Researcher: An exposed phenylalanine stands out on our target, a 2OG-Fe(II) oxygenase from Iningainema tapete, where it meets a 94-residue minibinder.

Target: MNTCFRIDNFLSFKENQAILDWVLNNENRFSQSCVTTKVEGYRRSRIAHIFPVGSYVLPKLIDLLPMITETLELTFELGVIESQITSSNDQDYFKSHLDASIDCPKRVLSYVYYFHKQPKAFTGGQLALHHNITTLIEPLNNSLICFPSTCLHEVLTVQCPSKIFSDGRFTLNGWINCK

Starting binder: MSKQEFSFYTSDGYFIYIEITAPDADSVKVKVELFDAPDDPDAPEPLDVDTFELGSSGNFSFWIVADEGVYYVKATVELDGKKYPSELERIELD

In silico complex, binder last:
């Protein structure tokens, strides 16, 4: 019973650094995130569009889909792939939710690529997957995590005392939709 | 933001990236239509249609895989039942 698919050292060192460098030079592209429920305080983060840096991640994700779907026991016809870059800084979080819901019914696979400066300048920010028991996943630089969009999960609070953007937790993340 | 914005990009010869920025809404639906010859009166239908729903508006980034070629892409965002189409955007994947 596999709760998630995980691969460490997902990109080359140069690709990992290129994504981080781009993000750190493009803070002005980030805006505050929202959630479907409109509940105040349910989520705190900033998001940006993935162009141009998504090209480092998405082709490799597509190449891995047969292995990912076999591991997670998923079957679907590939539709639209949603993507974003997420910035989480001091006291940011995302409370427990499902990615596939009545509002987003075609989402089948959730994916998260983690990146941040080295040495890591924040703590917290674990992904908690709630499937029978809770699995905590540390945000390791240059790792990819995939899980079924029907898995209840949350992002635990980030501690980043400096509050400096470059010291934060970044992900290139999104959702694959079925046709 | 008072107006929907659409941006279309390509990368690596087989990805069409679509970015949509839209005001907040309680219901968001997206339709993407991919055409080879939208002006051909004998065969104007799209090669591919994708639809998906989102629970909130704001910034959306998504992409579609397609073979090399010339395509015309139209995205329509529906906010609380009201439709806002993009123009047809010519995209060449090479």
């Amino acid at each position: 019973m596999n709760t998630c698919f995980r691969i460490d050292n997902f990109l080359s060192f140069k690709e990992n650094q290129a994504i981080l460098d781009w993000v750190l030079n493009n803070e002005n592209r980030f805006s505050q995130s929202c959630v479907t429920t409109k509940v105040e305080g349910y989520r705190r983060s900033r998001i940006a569009h993935i162009f141009p840096v998504g090209s480092y991640v998405l082709p490799k994700l597509i190449d891995l889909l047969p292995m990912i779907t076999e591991t997670l026991e998923l079957t679907f016809e590939l539709g639209v792939i949603e993507s974003q870059i997420t910035s989480s800084n001091d006291q940011d979080y995302f409370k427990s939710h499902l990615d596939a819901s009545i509002d987003c019914p075609k989402r089948v696979l959730s994916y998260v690529y983690y990146f941040h400066k080295q040495p890591k300048a924040f703590t917290g920010g674990q992904l908690a997957l709630h499937h029978n028991i809770t699995t905590l996943i540390e945000p390791l630089n240059n790792s990819l995590i995939c899980f079924p969009s029907t898995c209840l999960h949350e992002v635990l609070t980030v501690q980043c005392p400096s509050k400096i953007f470059s010291d934060g937790r970044f992900t290139l993340n999104g959702w694959i939709n079925c046709k | 933001m008072s107006k929907q914005e659409f941006s279309f990009y390509t990368s690596d010869g087989y990805f069409i990236y679509i970015e949509i920025t839209a005001p907040d809404a309680d219901s968001v639906k997206v339709k993407v239509e991919l055409f080879d010859a939208p002006d051909d009166p004998d065969a104007p239908e799209p090669l591919d249609v994708d639809t998906f729903e989102l629970g909130s508006s704001g910034n959306f980034s998504f992409w579609i895989v397609a073979d090399e070629g010339v395509y015309y892409v139209k995205a329509t965002v529906e906010l609380d039942g009201k439709k806002y189409p993009s123009e047809l955007e010519r995209i060449e994947l090479d």

Modeller: That is target Phe51, against binder Tyr9 and Tyr17. Nearby, binder strand 5 pairs with the backbone of target Ile81 and Ser83. All structures and outcomes here are computed, not measured.

Researcher: Each mutant builds on the best design so far. Rate Glu19Asp + Phe60Leu for binding.

Modeller: Harmful, the predictions say. On strand 2, Asp19 still touches target His49, and Leu60 adds a backbone hydrogen bond to it. However, binder Tyr17 leaves target Phe51, and binder Asp50 loses its salt bridge to target Lys179.

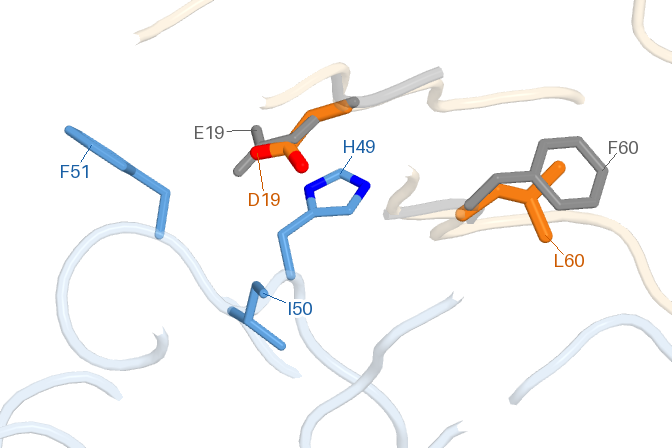
Glu19Asp + Phe60Leu, with old side chains gray, new ones orange, and target His49, Ile50 and Phe51 blue. Dashes in these pictures mark polar contacts in a single prediction; some don't hold up in repeat predictions, and the text doesn't count them.

Researcher: Is Glu53Tyr + Phe62Asn favourable?

Modeller: No, it is predicted to be unfavourable. Tyr53, on strand 4, adds target Asp103 to its Pro105 contact, but binder Tyr9 and Tyr17 lose target Phe51. Polar Asn62 still meets target Val80, perhaps suiting that hydrophobic group less well.

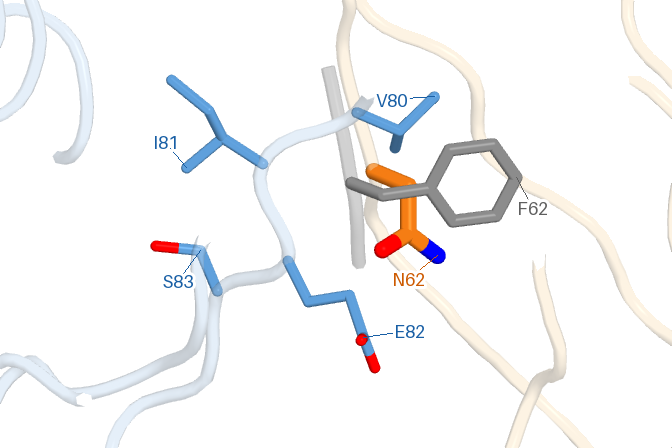
Phe62Asn beside target Val80 to Ser83.

Researcher: How does Glu53Phe + Phe62Lys affect the bound state?

Modeller: It is greatly destabilised in the model. No reliable pose emerges, so contacts cannot explain it. A charge beside target Val80 may be costly, but neither mutation is isolated.

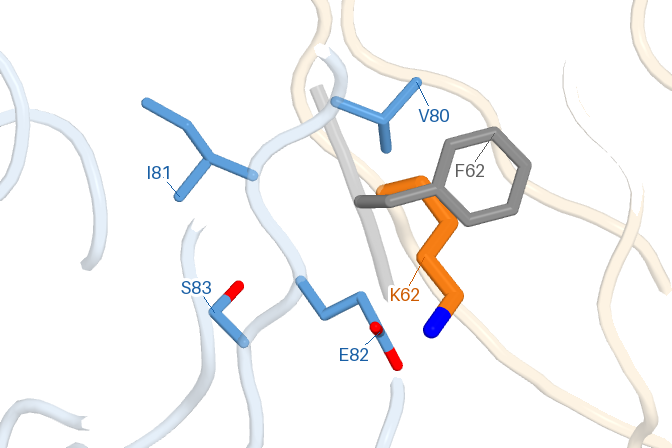
Phe62Lys with target Val80 to Ser83.

Researcher: Rate Glu19Tyr + Phe60Leu.

Modeller: Harmful, by prediction. Tyr19 rests on target His49 as glutamate does, and position 60 still only grazes it. The contacts offer no clear cause.

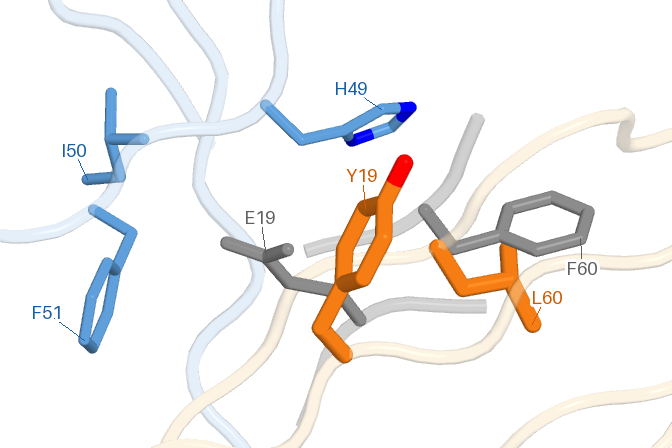
Glu19Tyr + Phe60Leu near target His49, Ile50 and Phe51.

Researcher: Does Phe15Tyr + Thr51Trp favour binding?

Modeller: No, it is modelled as strongly unfavourable, with a shifted pose. Trp51 forfeits threonine's hydrogen bonds to target Lys106. Tyr15 keeps Pro59 but loses Leu58 on the target helix, where a hydroxyl may fit poorly.

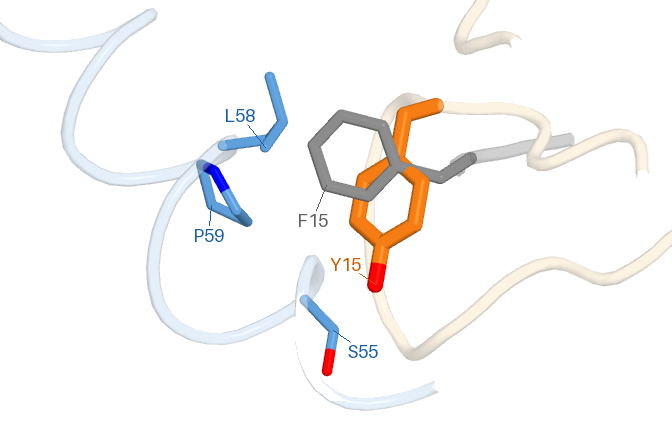
Phe15Tyr with target Ser55, Leu58 and Pro59.

Researcher: What does Val65Leu do to the bound state?

Modeller: It is predicted to stabilise it, and is carried forward. Valine on strand 5 makes no lasting contact, whereas the longer leucine just reaches target Ile62, possibly extending the hydrophobic interface.

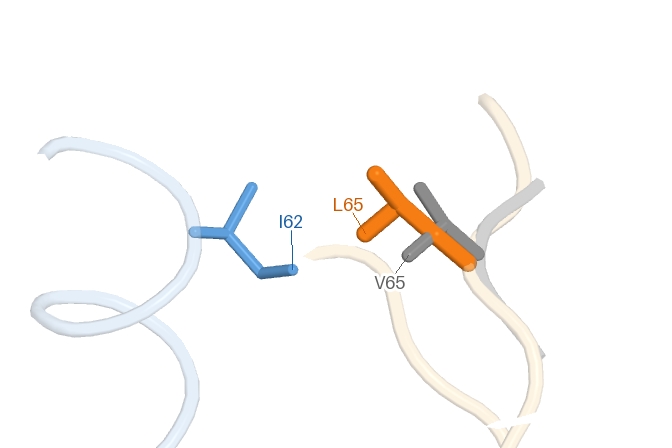
Val65Leu near target Ile62.

Researcher: Rate Tyr9Phe + Leu54Thr.

Modeller: Beneficial in the model, so both stay. Phe9, on strand 1, holds target Phe51 without the hydroxyl. In a binder loop, Thr54 hydrogen-bonds to target Glu82, which leucine merely leans against. A polar partner plausibly suits that carboxylate, though either mutation could be responsible.

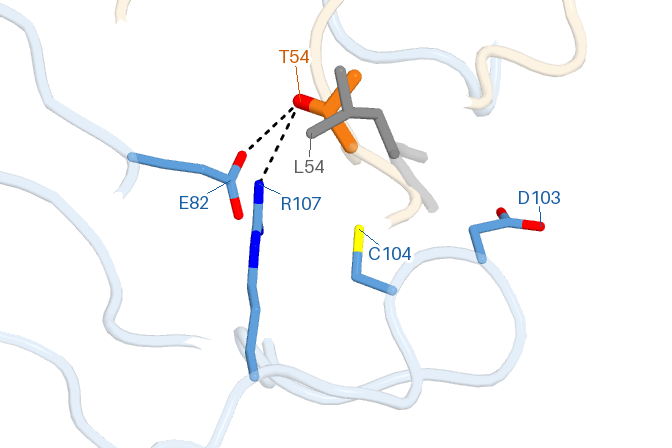
Leu54Thr among target Glu82, Asp103, Cys104 and Arg107.

Researcher: Is Asp50Trp + Ser57Asp a favourable change?

Modeller: No, predicted binding is far worse. Trp50 keeps target Val80 but cannot replace the salt bridge to Lys179. Loop residue 57, previously barely engaged, meets target Ser31, while the binder shifts and its Phe9 and Tyr17 leave target Phe51.

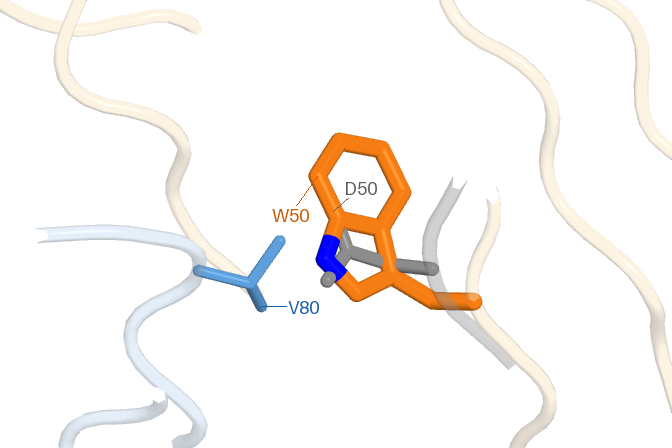
Asp50Trp beside target Val80, with the old binder laid onto the new pose.

Researcher: How would you characterise Glu53Thr + Asn59Ile?

Modeller: The modelled bound state is destabilised. Thr53 trades target Pro105 for Asp103, and Ile59 engages target His49 more closely than asparagine does. Binder Ser61 loses its backbone pairing with target Ser83, which may outweigh that gain.

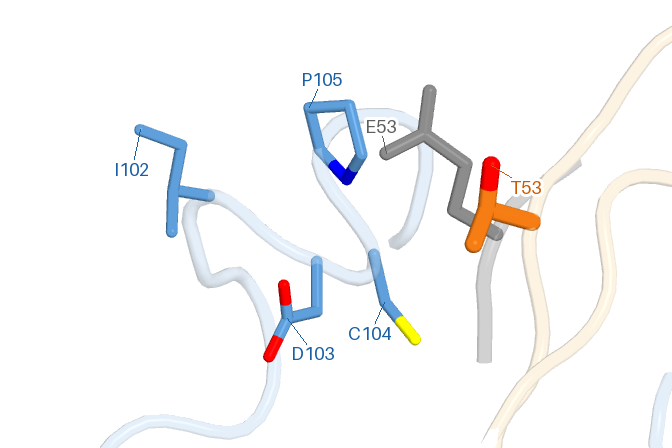
Glu53Thr beside target Ile102 to Pro105.

Researcher: Rate Asn59Ile + Trp63Val.

Modeller: Beneficial, as computed, and both are kept. Ile59 lies against target Ile47, Ala48 and His49, a surface asparagine only skims. Val63 gives up tryptophan's contacts with target Ile62 and Ser83 but retains Leu58 and the backbone bond to Ile81. Ile59 also appears in the previous mutant, so its partner mutation evidently matters.

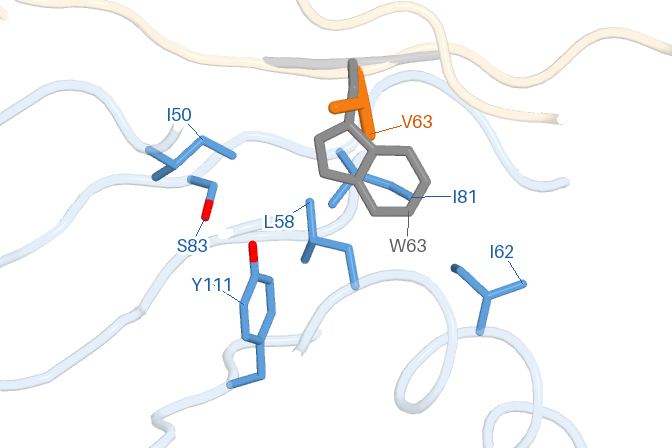
Trp63Val with target Leu58, Ile62, Ile81 and Ser83.

Researcher: Is Phe60Lys + Leu65Gly favourable?

Modeller: No, it is predicted to be highly unfavourable, with no dependable pose. Glycine removes the side chain now resting on target Leu78. Phe60 hardly contacts target His49, so it might instead support the binder's fold.

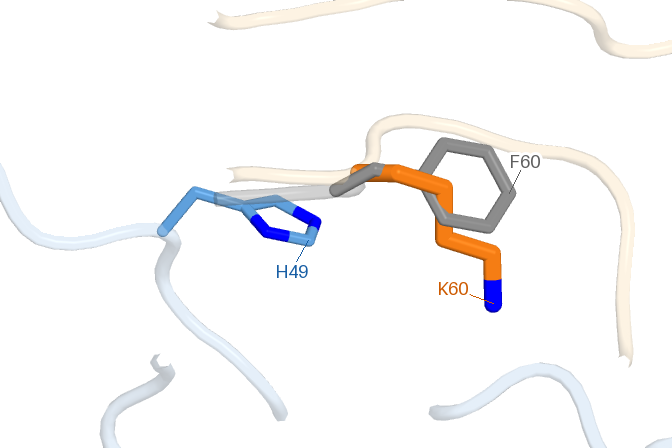
Phe60Lys with target His49.

Researcher: What is the impact of Glu19Val on the bound state?

Modeller: It is greatly destabilised in the prediction. Valine still touches target His49 but cannot make glutamate's hydrogen bond to the target Phe51 backbone. The pose moves, and binder Thr21 loses its bond to target His49. Both reach and polarity seem important here.

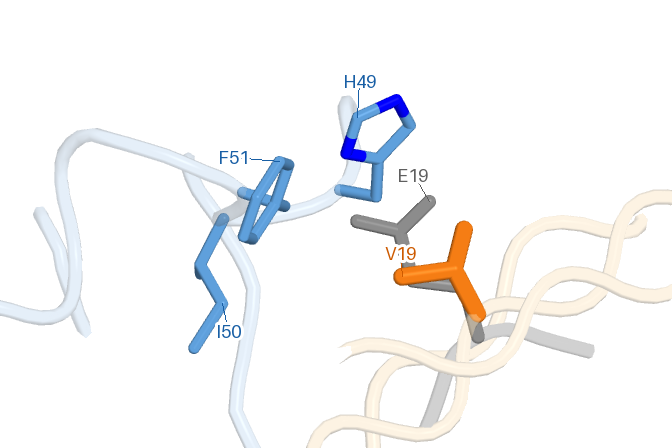
Glu19Val beside target His49, Ile50 and Phe51.

Researcher: Rate Glu19Lys + Asp26Ser.

Modeller: Very harmful, the model suggests. Lys19 bonds to the target Phe51 backbone but leaves His49, and loop residue 26 loses a faint contact with target Thr37. The binder shifts, taking its Phe9 and Tyr17 off target Phe51, so that hydrogen bond alone appears insufficient.

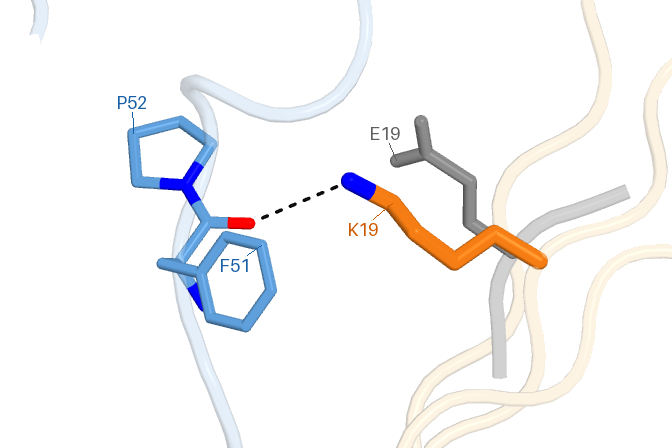
Glu19Lys near target Phe51 and Pro52, with the old binder laid onto the new pose.

Researcher: Does Thr10Phe + Phe15Trp favour binding?

Modeller: No, expected binding is much worse. Phe10 loses threonine's light touch on target Phe51, while Trp15 meets the same target Leu58, Pro59 and Ile62. Binder Glu19 loses its hydrogen bond, perhaps because the added bulk disturbs the fit.

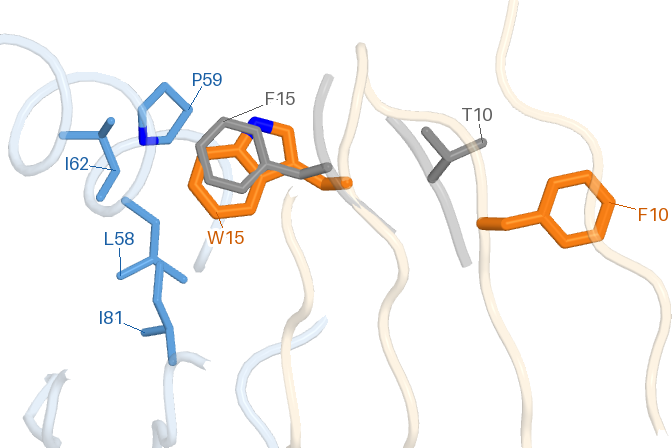
Thr10Phe + Phe15Trp with target Leu58, Pro59, Ile62 and Ile81.

Researcher: How does Phe15Leu + Ser57Asp affect the bound state?

Modeller: It is stabilised in the model, and both are retained. Unlike the loosely engaged serine, Asp57 forms a salt bridge with target Arg43 and sits against Ile47. Leu15 keeps target Pro59 and Ile62 but not Leu58, and binder Tyr17 gains a hydrogen bond to the target Ser55 backbone. That salt bridge is absent from the earlier Asp57 mutant, so it seems to depend on context.

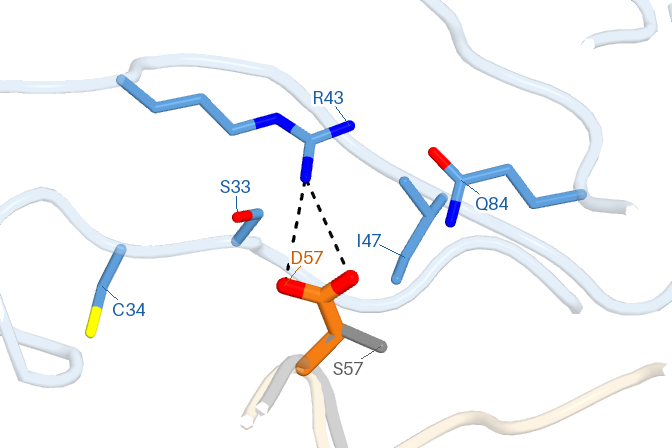
Ser57Asp among target Ser33, Arg43 and Ile47.

Researcher: Rate Leu15Ile + Glu19Met.

Modeller: Predicted to be harmful. Ile15 preserves leucine's helix contacts. Met19 touches target His49 but loses the bond to the Phe51 backbone, as valine does, making it the likelier cause.

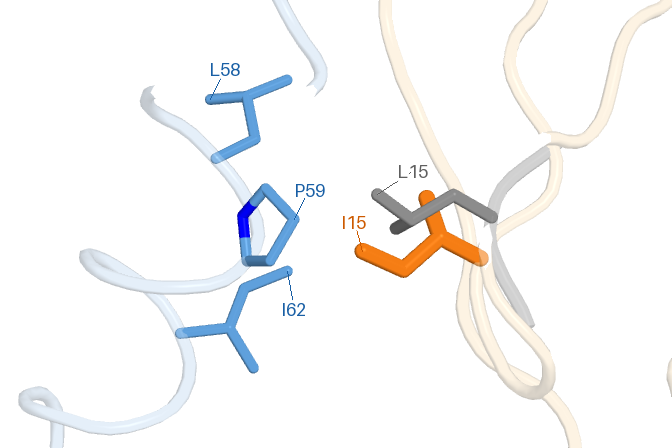
Leu15Ile beside target Leu58, Pro59 and Ile62.

Researcher: Is Tyr17Ile + Gly55Leu favourable?

Modeller: No, it is computed to be strongly unfavourable. Ile17 only brushes target Ser55, losing tyrosine's hydrogen bond there and its packing against Ile50, Phe51 and Gly54. Binder Leu55 reaches target Thr36 and Asp103, whereas glycine scarcely engages the target, but the pose shifts. Losing the ring or the loop's flexibility could be responsible.

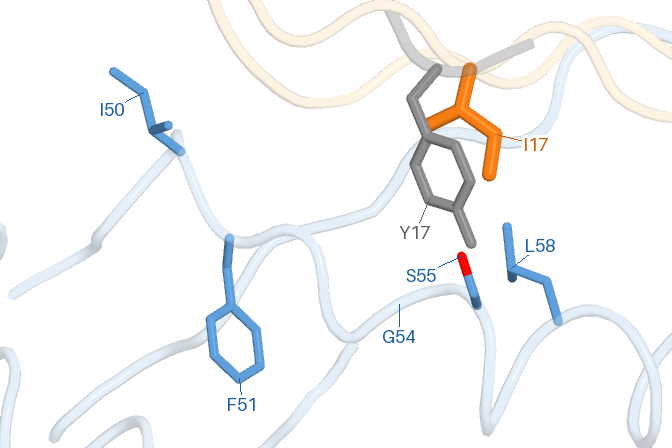
Tyr17Ile with target Ile50, Phe51, Gly54 and Ser55.

Researcher: Which design is best overall?

Modeller: The one carrying Tyr9Phe + Phe15Leu + Leu54Thr + Ser57Asp + Asn59Ile + Trp63Val + Val65Leu, predicted to bind far better than the start.

Final binder: MSKQEFSFFTSDGYLIYIEITAPDADSVKVKVELFDAPDDPDAPEPLDVDTFETGSDGIFSFVILADEGVYYVKATVELDGKKYPSELERIELD

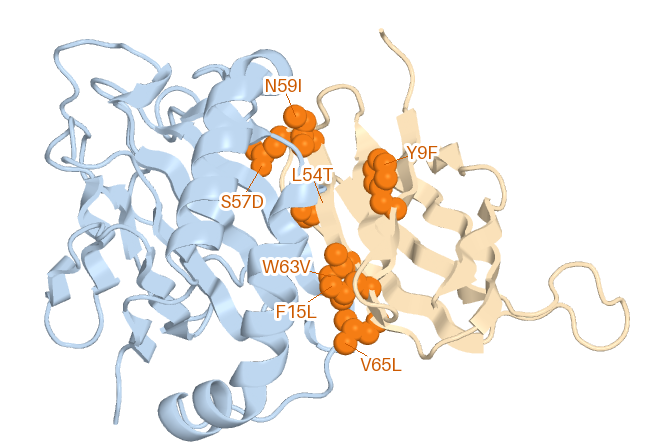
The final complex, with the target pale blue, the binder pale orange and changed side chains as orange spheres.

Researcher: What does this target want from a binder?

Modeller: The predictions favour backbone pairing from binder Ser61 and Val63 to target Ser83 and Ile81, flanked by hydrophobic groups: Ile59 on target Ile47, Phe62 on target Val80, and Leu15 and Leu65 on the target helix. Around target Phe51, they favour aromatic binder residues at 9 and 17, and hydrogen-bonding glutamate at 19.

At the polar edges, they favour binder Thr51 and Thr54 bonding to target Lys106 and Glu82, with binder Asp48 and Asp50 facing target Lys179 and binder Asp57 facing target Arg43.

They disfavour replacing binder Glu19. On the weaker evidence of paired mutations, they also disfavour larger rings at binder position 15, tryptophan at 50 or 51, polar residues at 62, and losing Tyr17 or Phe60.